# A minibinder against a lactococcal Imm59 immunity protein

The target was an Imm59 family immunity protein from Lactococcus sp., or possibly one domain of it. Its site spanned a helix, neighbouring strands and several loops, with small nonpolar residues set among charged ones. The binder was a helical protein of 94 residues.

Target sequence: MKIKELREYVEDNNPYNELFSILSSSSLTSDQLRLDYKNNQYSVYMTSEKATAEGVQYFDEEPQAVDNFRVRWEAGLRAVKRRQV

Starting binder: MSREALEKLIEKAEKLLKMLYELKEGKVSREEVLRYFDEVIRFAKEERVEVRDYDVAEGLKAMKEFVRAGAVPVADIIFFARYALKELREELAR

Backbone model:
């Protein structure tokens, strides 16, 4: 899965609206899973309630960063899973 | 579910969140956290604590498995626990 496909997947499966950022120039907000690319390196991290980066993991290659983000996103979906009425 | 059971679950979730911060800091063992997860999950199931559209027991089970497996950073699990606690508090305020 490439970054573009990851973004579409997350947007289509986003019960929390705006709990993520993928290669966005948006300013940091609290409680987001983020994937950034800087200085030839991907980073995946969660922002705290104070909007600081936590759980930061670095990857040199896109497939590994994408997989890390996807696993963490899907973990969140399971942990805060909502029931349909 | 009773309001009292919900209040008790909130107290247990607050302790769980504190233990997760301690786990991140290396102050408690993974096994201690897993044992407490089991206690909170059992309580939620036995008291039939339900929040409208959030399955608390299943969320706790998922978080426990993530701790057991080391599947995601503890920081992510802390966020999941904070989110669960927010949902419980909102339900109590209704």
């Amino acid at each position: 899965m490439k970054i573009k496909e990851l973004r579409e997947y997350v947007e289509d499966n986003n019960p929390y609206n705006e709990l993520f950022s993928i290669l966005s120039s948006s300013s940091l907000t609290s409680d987001q899973l983020r994937l950034d690319y800087k200085n030839n390196q991907y980073s995946v991290y969660m922002t705290s309630e104070k909007a600081t980066a936590e759980g930061v993991q670095y990857f040199d290659e896109e497939p590994q960063a994408v997989d890390n983000f996807r696993v963490r996103w899907e973990a969140g979906l399971r942990a805060v899973k909502r029931r349909q009425v | 579910m009773s309001r009292e059971a919900l209040e008790k679950l909130i107290e247990k979730a607050e302790k769980l969140l504190k233990m997760l911060y301690e786990l991140k800091e290396g102050k408690v063992s993974r096994e201690e956290v897993l044992r407490y997860f089991d206690e909170v999950i059992r309580f939620a199931k036995e008291e039939r604590v339900e929040v409208r559209d959030y399955d608390v027991a299943e969320g706790l089970k998922a978080m426990k498995e993530f701790v057991r497996a080391g599947a995601v950073p503890v920081a992510d699990i802390i966020f999941f626990a904070r989110y669960a606690l927010k949902e419980l508090r909102e339900e109590l305020a209704r």

All structures and binding effects here were computed, and only experiments could confirm them. Each candidate was built on the working design, the best up to that point, and compared with it. Substitutions always refer to the binder.

## Helix 4 and the loops around it

The first candidate combined R82→K and Y83→V in helix 4. The arginine had formed salt bridges with target D31 and E49, while the tyrosine lay against target Y16 and V80 and hydrogen-bonded to target R82. So altered, the binder was predicted to bind less readily. Lysine kept the salt bridges but no longer packed against E49, and valine reached only V80. New loop contacts with target R83 apparently could not offset the lost packing.

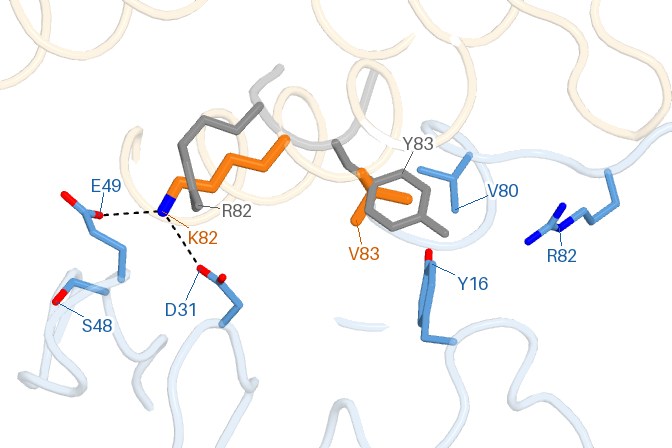
R82→K and Y83→V near target Y16, D31, E49, V80 and R82, with old side chains in gray, new ones in orange and target residues in blue. Each close-up shows one of several predicted models, with close polar atoms joined by dashes; the description keeps to bonds found in a majority of the models.

R82→K came next with A62→F, at a helix 3 alanine resting on target R78. This candidate underperformed the working design in the prediction. The phenylalanine still lay on R78, but the lysine now only grazed target E49. Arginine's broad guanidinium group may span the two acids better, although lysine was never tried alone.

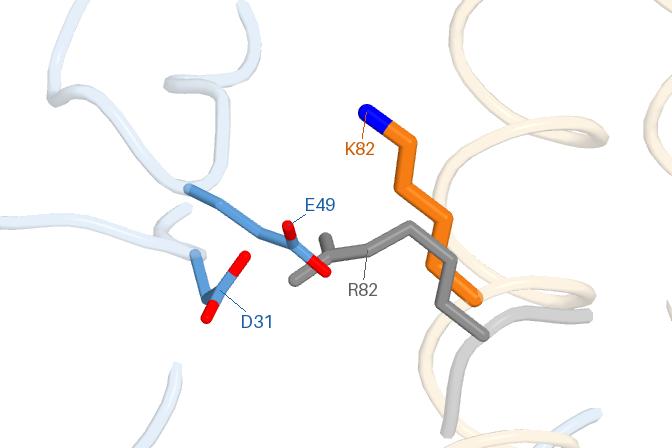
R82→K beside target D31 and E49.

R48→G and I77→V changed a loop residue and a helix 4 residue, neither in steady contact with the target. Predicted binding came out about the same. The replacements made no steady contact either, which probably explained the indifference.

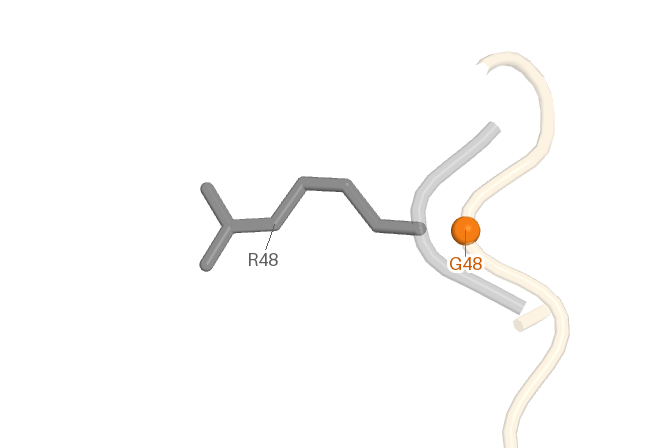
R48→G, with no target residue close enough to draw.

E50→Q and Y54→F both fell in the loop preceding helix 3. The glutamate had no stable partner, while the tyrosine packed on target V80 and hydrogen-bonded to the backbone of target A79. The binder bearing them was computed to perform like the working design. Glutamine brushed target R83, and phenylalanine kept the V80 contact without the hydrogen bond, suggesting that the hydroxyl was dispensable.

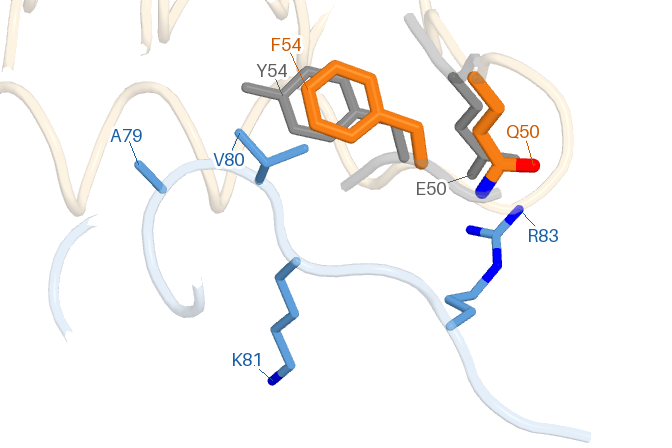
Y54→F and E50→Q near target A79, V80, K81 and R83.

Y54→F was then paired with D76→A, at a helix 4 aspartate that lay against target M46 and formed a salt bridge with target R72. With these substitutions, predicted binding fell sharply. The binder could not be placed with confidence, so its new contacts were unknown. Since F54 had just been tolerated, the likely cause was removing the countercharge to R72.

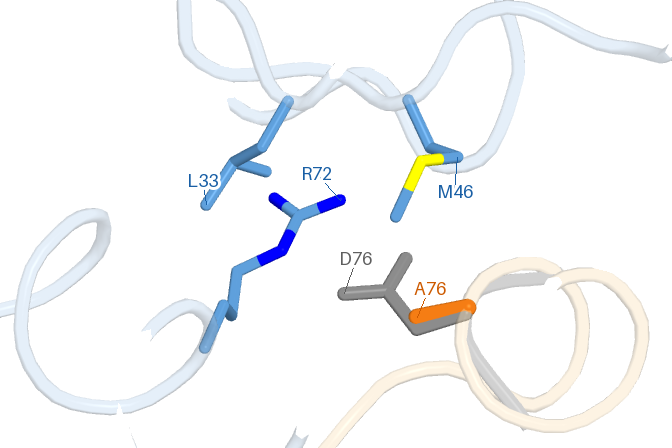
D76→A near target L33, M46 and R72, with the variant laid onto the earlier design's pose.

## The face against the target helix

Next came A44→V, away from the interface in helix 2, and F66→L, where the helix 3 ring had covered target A75 and R78. The pair improved predicted binding and was carried into the working design. Leucine touched only A75, while binder A62 gained contact with target A79 and binder V51 made a backbone hydrogen bond to target R83. A smaller side chain may have let the helices settle together, but V44 could also have contributed.

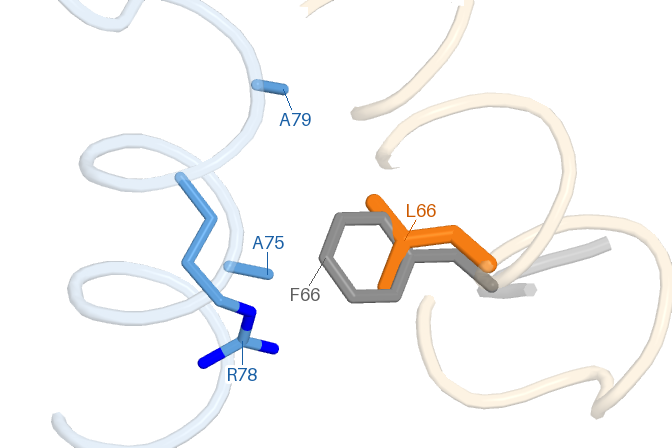
F66→L beside target A75, R78 and A79.

E50→Q returned with Y54→K. The glutamate now skimmed target R83, and the tyrosine still held target A79 and V80. The resulting binder was expected to bind less readily. Glutamine had no steady contact, and lysine abandoned both of the tyrosine's partners, merely approaching target K81 and R82. Given the earlier tolerance of Q50 and F54, I inferred that a nonpolar ring suited this spot better than a positive charge beside basic residues.

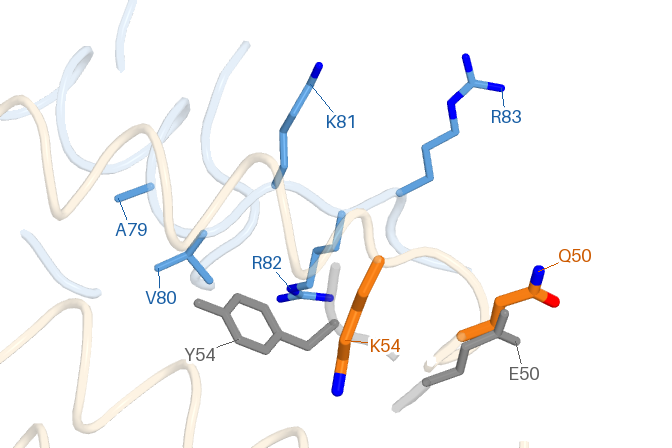
Y54→K and E50→Q near target A79, V80, K81, R82 and R83.

L66→I altered the residue on target A75, and P73→L replaced a loop proline nestled against target G55 and R72. In the model, this candidate fell far short of the working design. Isoleucine still met A75, but L73 exchanged R72 for target Q57, and packing on target E54, A79 and V80 thinned elsewhere. Losing the proline may have loosened the approach to helix 4, though a β-branched residue in helix 3 could also have hurt.

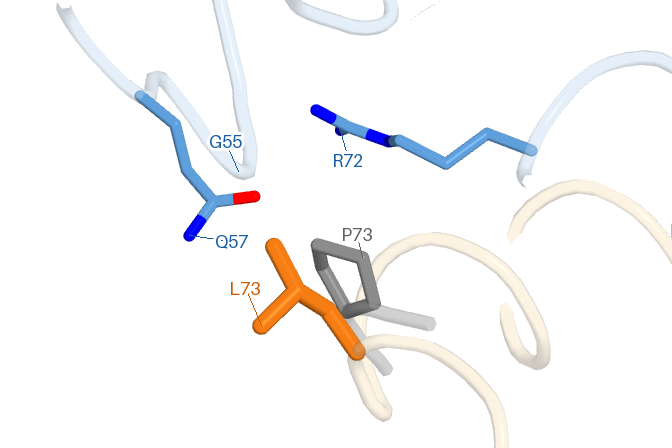
P73→L near target G55, Q57 and R72.

A75→S and F80→L both lay in helix 4. The alanine had touched target E54, and the phenylalanine had spread across target A75, G76, A79 and V80. The prediction here was weaker binding. Serine kept E54 and added a hydrogen bond to the target's G55 backbone, but leucine covered only G76 and A79, and binder D76 slipped off target M46. Such small target residues leave a shallow surface that a broad ring probably filled better.

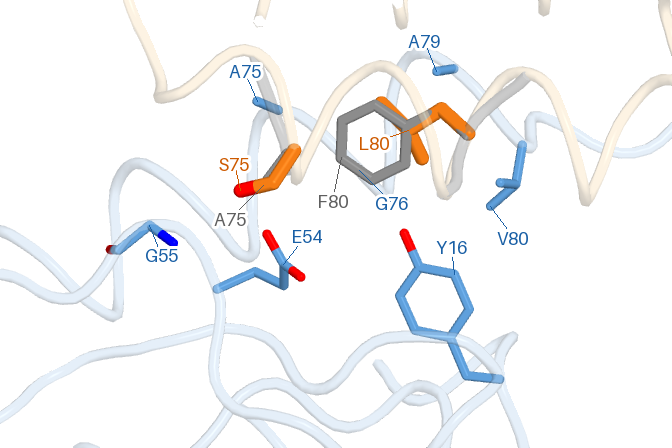
F80→L and A75→S near target E54, G55, A75, G76, A79 and V80.

D55→S changed a residue whose backbone paired with that of target K81, while P73→Q again replaced the proline on target G55 and R72. The binder carrying both was predicted to do far worse. Serine made no steady contact, and glutamine kept only G55. Both replacements for P73 had now lost R72, pointing toward the proline, although neither was tested alone.

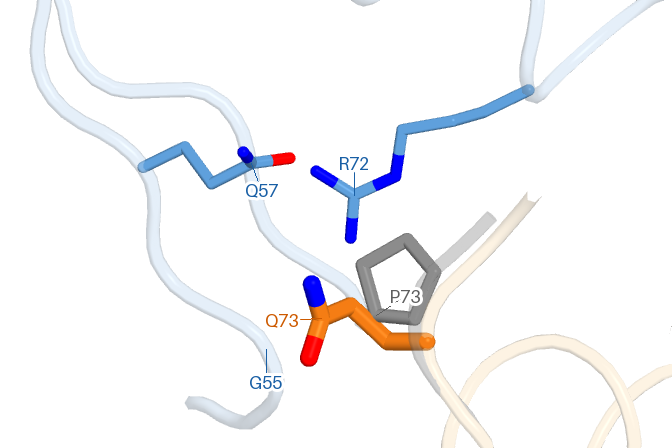
P73→Q near target G55, Q57 and R72.

A62→D put an acid where alanine had met target R78 and A79, and F80→A removed the ring lying across the target helix. With both made, computed binding dropped steeply. Aspartate packed on R78 without forming a salt bridge, and the new alanine scarcely reached A79. The uncovered nonpolar patch was a plausible cause, perhaps compounded by a poorly paired charge.

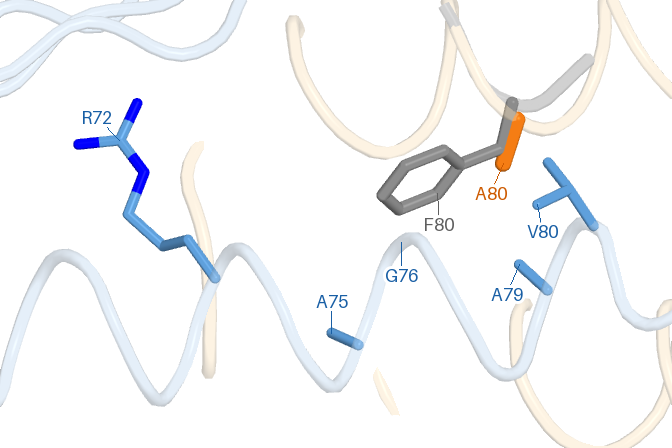
F80→A near target R72, A75, G76, A79 and V80.

## The polar rim and the target's basic tail

E50→K and V51→A changed neighbours facing target R83, which the glutamate grazed and the valine bound through its backbone. The pair left predicted binding essentially alone, and both contacts persisted. A backbone hydrogen bond can survive a side-chain change, and position 50 seemed too peripheral for its charge to matter.

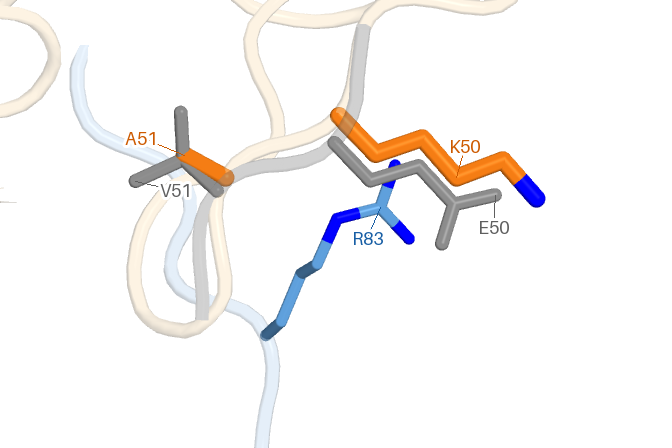
V51→A and E50→K beside target R83.

V49→I altered a loop residue with no steady contact, and F79→H replaced a helix 4 ring packed on target D31 and M46. This binder was predicted to bind more readily and became the working design. Isoleucine just reached target R83, while histidine kept the packing and added a hydrogen bond to D31. A polar ring plausibly suited the acidic neighbourhood, though the substitutions were not separated and binder D53 and Y83 each lost some contact.

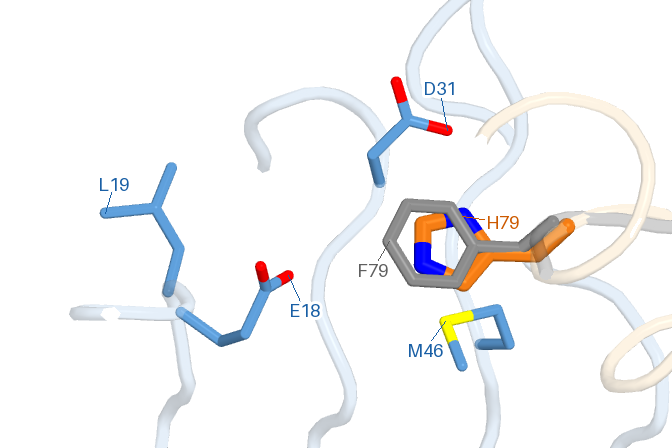
F79→H among target E18, L19, D31 and M46.

A71→E changed a loop alanine that skimmed target V71, and Y83→L replaced the tyrosine, by then packed on target V80 and hydrogen-bonded to target R82. The candidate outperformed the working design in the prediction, and both substitutions were kept. Glutamate formed a salt bridge with target R78, and leucine packed against target Y16, E18 and V80. Binder D53 gained a salt bridge to target R82 and a backbone hydrogen bond to Y16, while H79 lost its bond to target D31. Leucine may have reached farther than the earlier valine while leaving R82 free for D53, but the new E71 pairing could equally have helped.

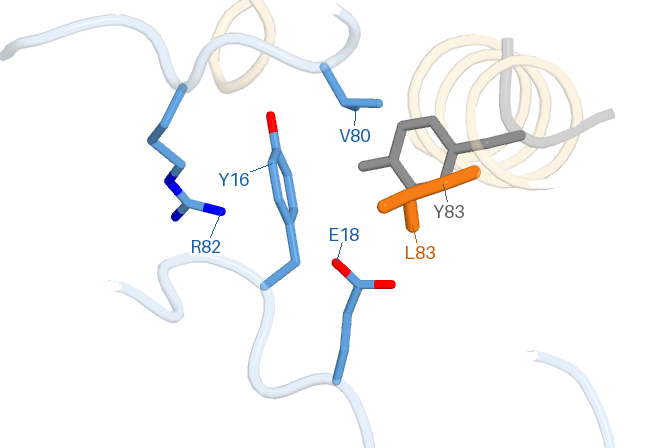
Y83→L among target Y16, E18, V80 and R82.

D55→Q and E58→D changed an aspartate that packed and paired backbones with target K81, and a glutamate lightly touching target R78 and K81. This variant was expected to bind worse. Glutamine kept K81 and added target R83, while D58 only brushed R78. Binder D53, however, lost its hold on target Y16 and R82, and binder E87 paired with that arginine instead. Removing one acid and shortening another may have rearranged the charge pairing along this basic stretch.

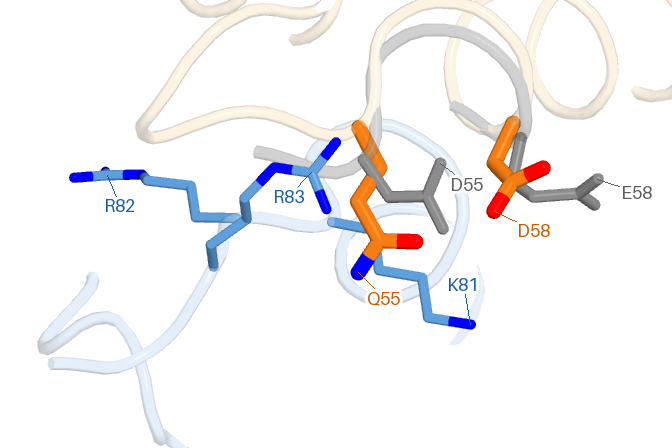
D55→Q and E58→D near target K81, R82 and R83.

D53→Q replaced the aspartate engaging target Y16, R82 and R83, and G59→S enlarged a helix 3 glycine close to target R78 and A79. The binder bearing them fell far below the working design in predicted binding. Glutamine retained only the backbone pairing with R83. Serine hydrogen-bonded to the backbone of target A79 and K81, but binder Y54 lost its bond to A79 and binder L83 left Y16. The missing salt bridge and crowding by serine were both plausible causes.

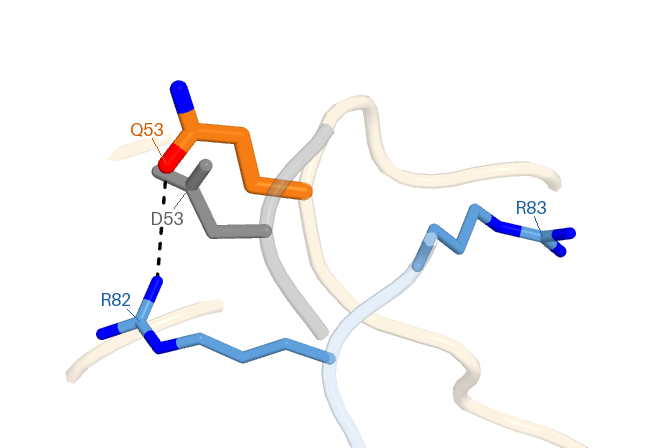
D53→Q beside target R82 and R83.

E71→V removed the acid paired with target R78, and L83→Y restored tyrosine where leucine had met target Y16, E18 and V80. Making both lowered predicted binding greatly. Valine only grazed target V71. Tyrosine packed on V80 and again hydrogen-bonded to target R82, while binder D53 kept its salt bridge there but lost its packing and its bond to Y16. This supported E71 and L83 as a pair without showing which mattered more.

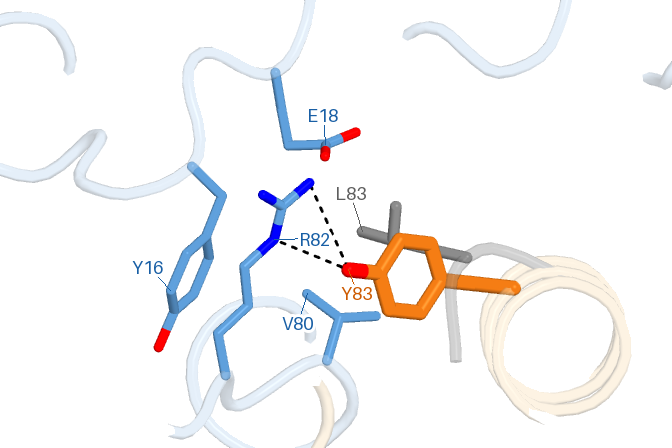
L83→Y among target Y16, E18, V80 and R82.

## The whole interface

The best design carried A44→V, V49→I, F66→L, A71→E, F79→H and Y83→L. It was predicted to bind far better than the start, with a confidently modelled interface in which binder H79 hydrogen-bonded to target E18.

Final binder: MSREALEKLIEKAEKLLKMLYELKEGKVSREEVLRYFDEVIRFVKEERIEVRDYDVAEGLKAMKELVRAGEVPVADIIHFARLALKELREELAR

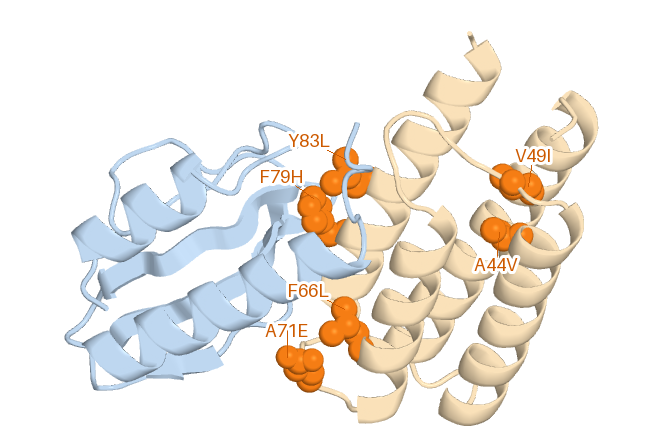
The final complex, with the target in pale blue, the binder in pale orange and side chains that differ from the start as orange spheres.

Because substitutions came in pairs, the lessons for single positions remained inferences. The predictions favored nonpolar cover for the target's helix and V80: a broad ring at binder position 80, an aromatic at 54, and leucines at 66 and 83. Around that patch they favored acids facing the target's arginines, with binder D76 on R72, E71 on R78 and D53 on target R82, and D55 beside target K81. On the target's acidic side, they favored binder R82 near D31 and E49, and the polar ring of H79 near E18 and D31.

Binder positions 48, 50, 51 and 77 tolerated the changes tried. The predictions argued against neutralizing the interface acids, shrinking F80, replacing P73, putting lysine at 54 or 82, and enlarging G59 or A62 where the binder ran close to the target helix.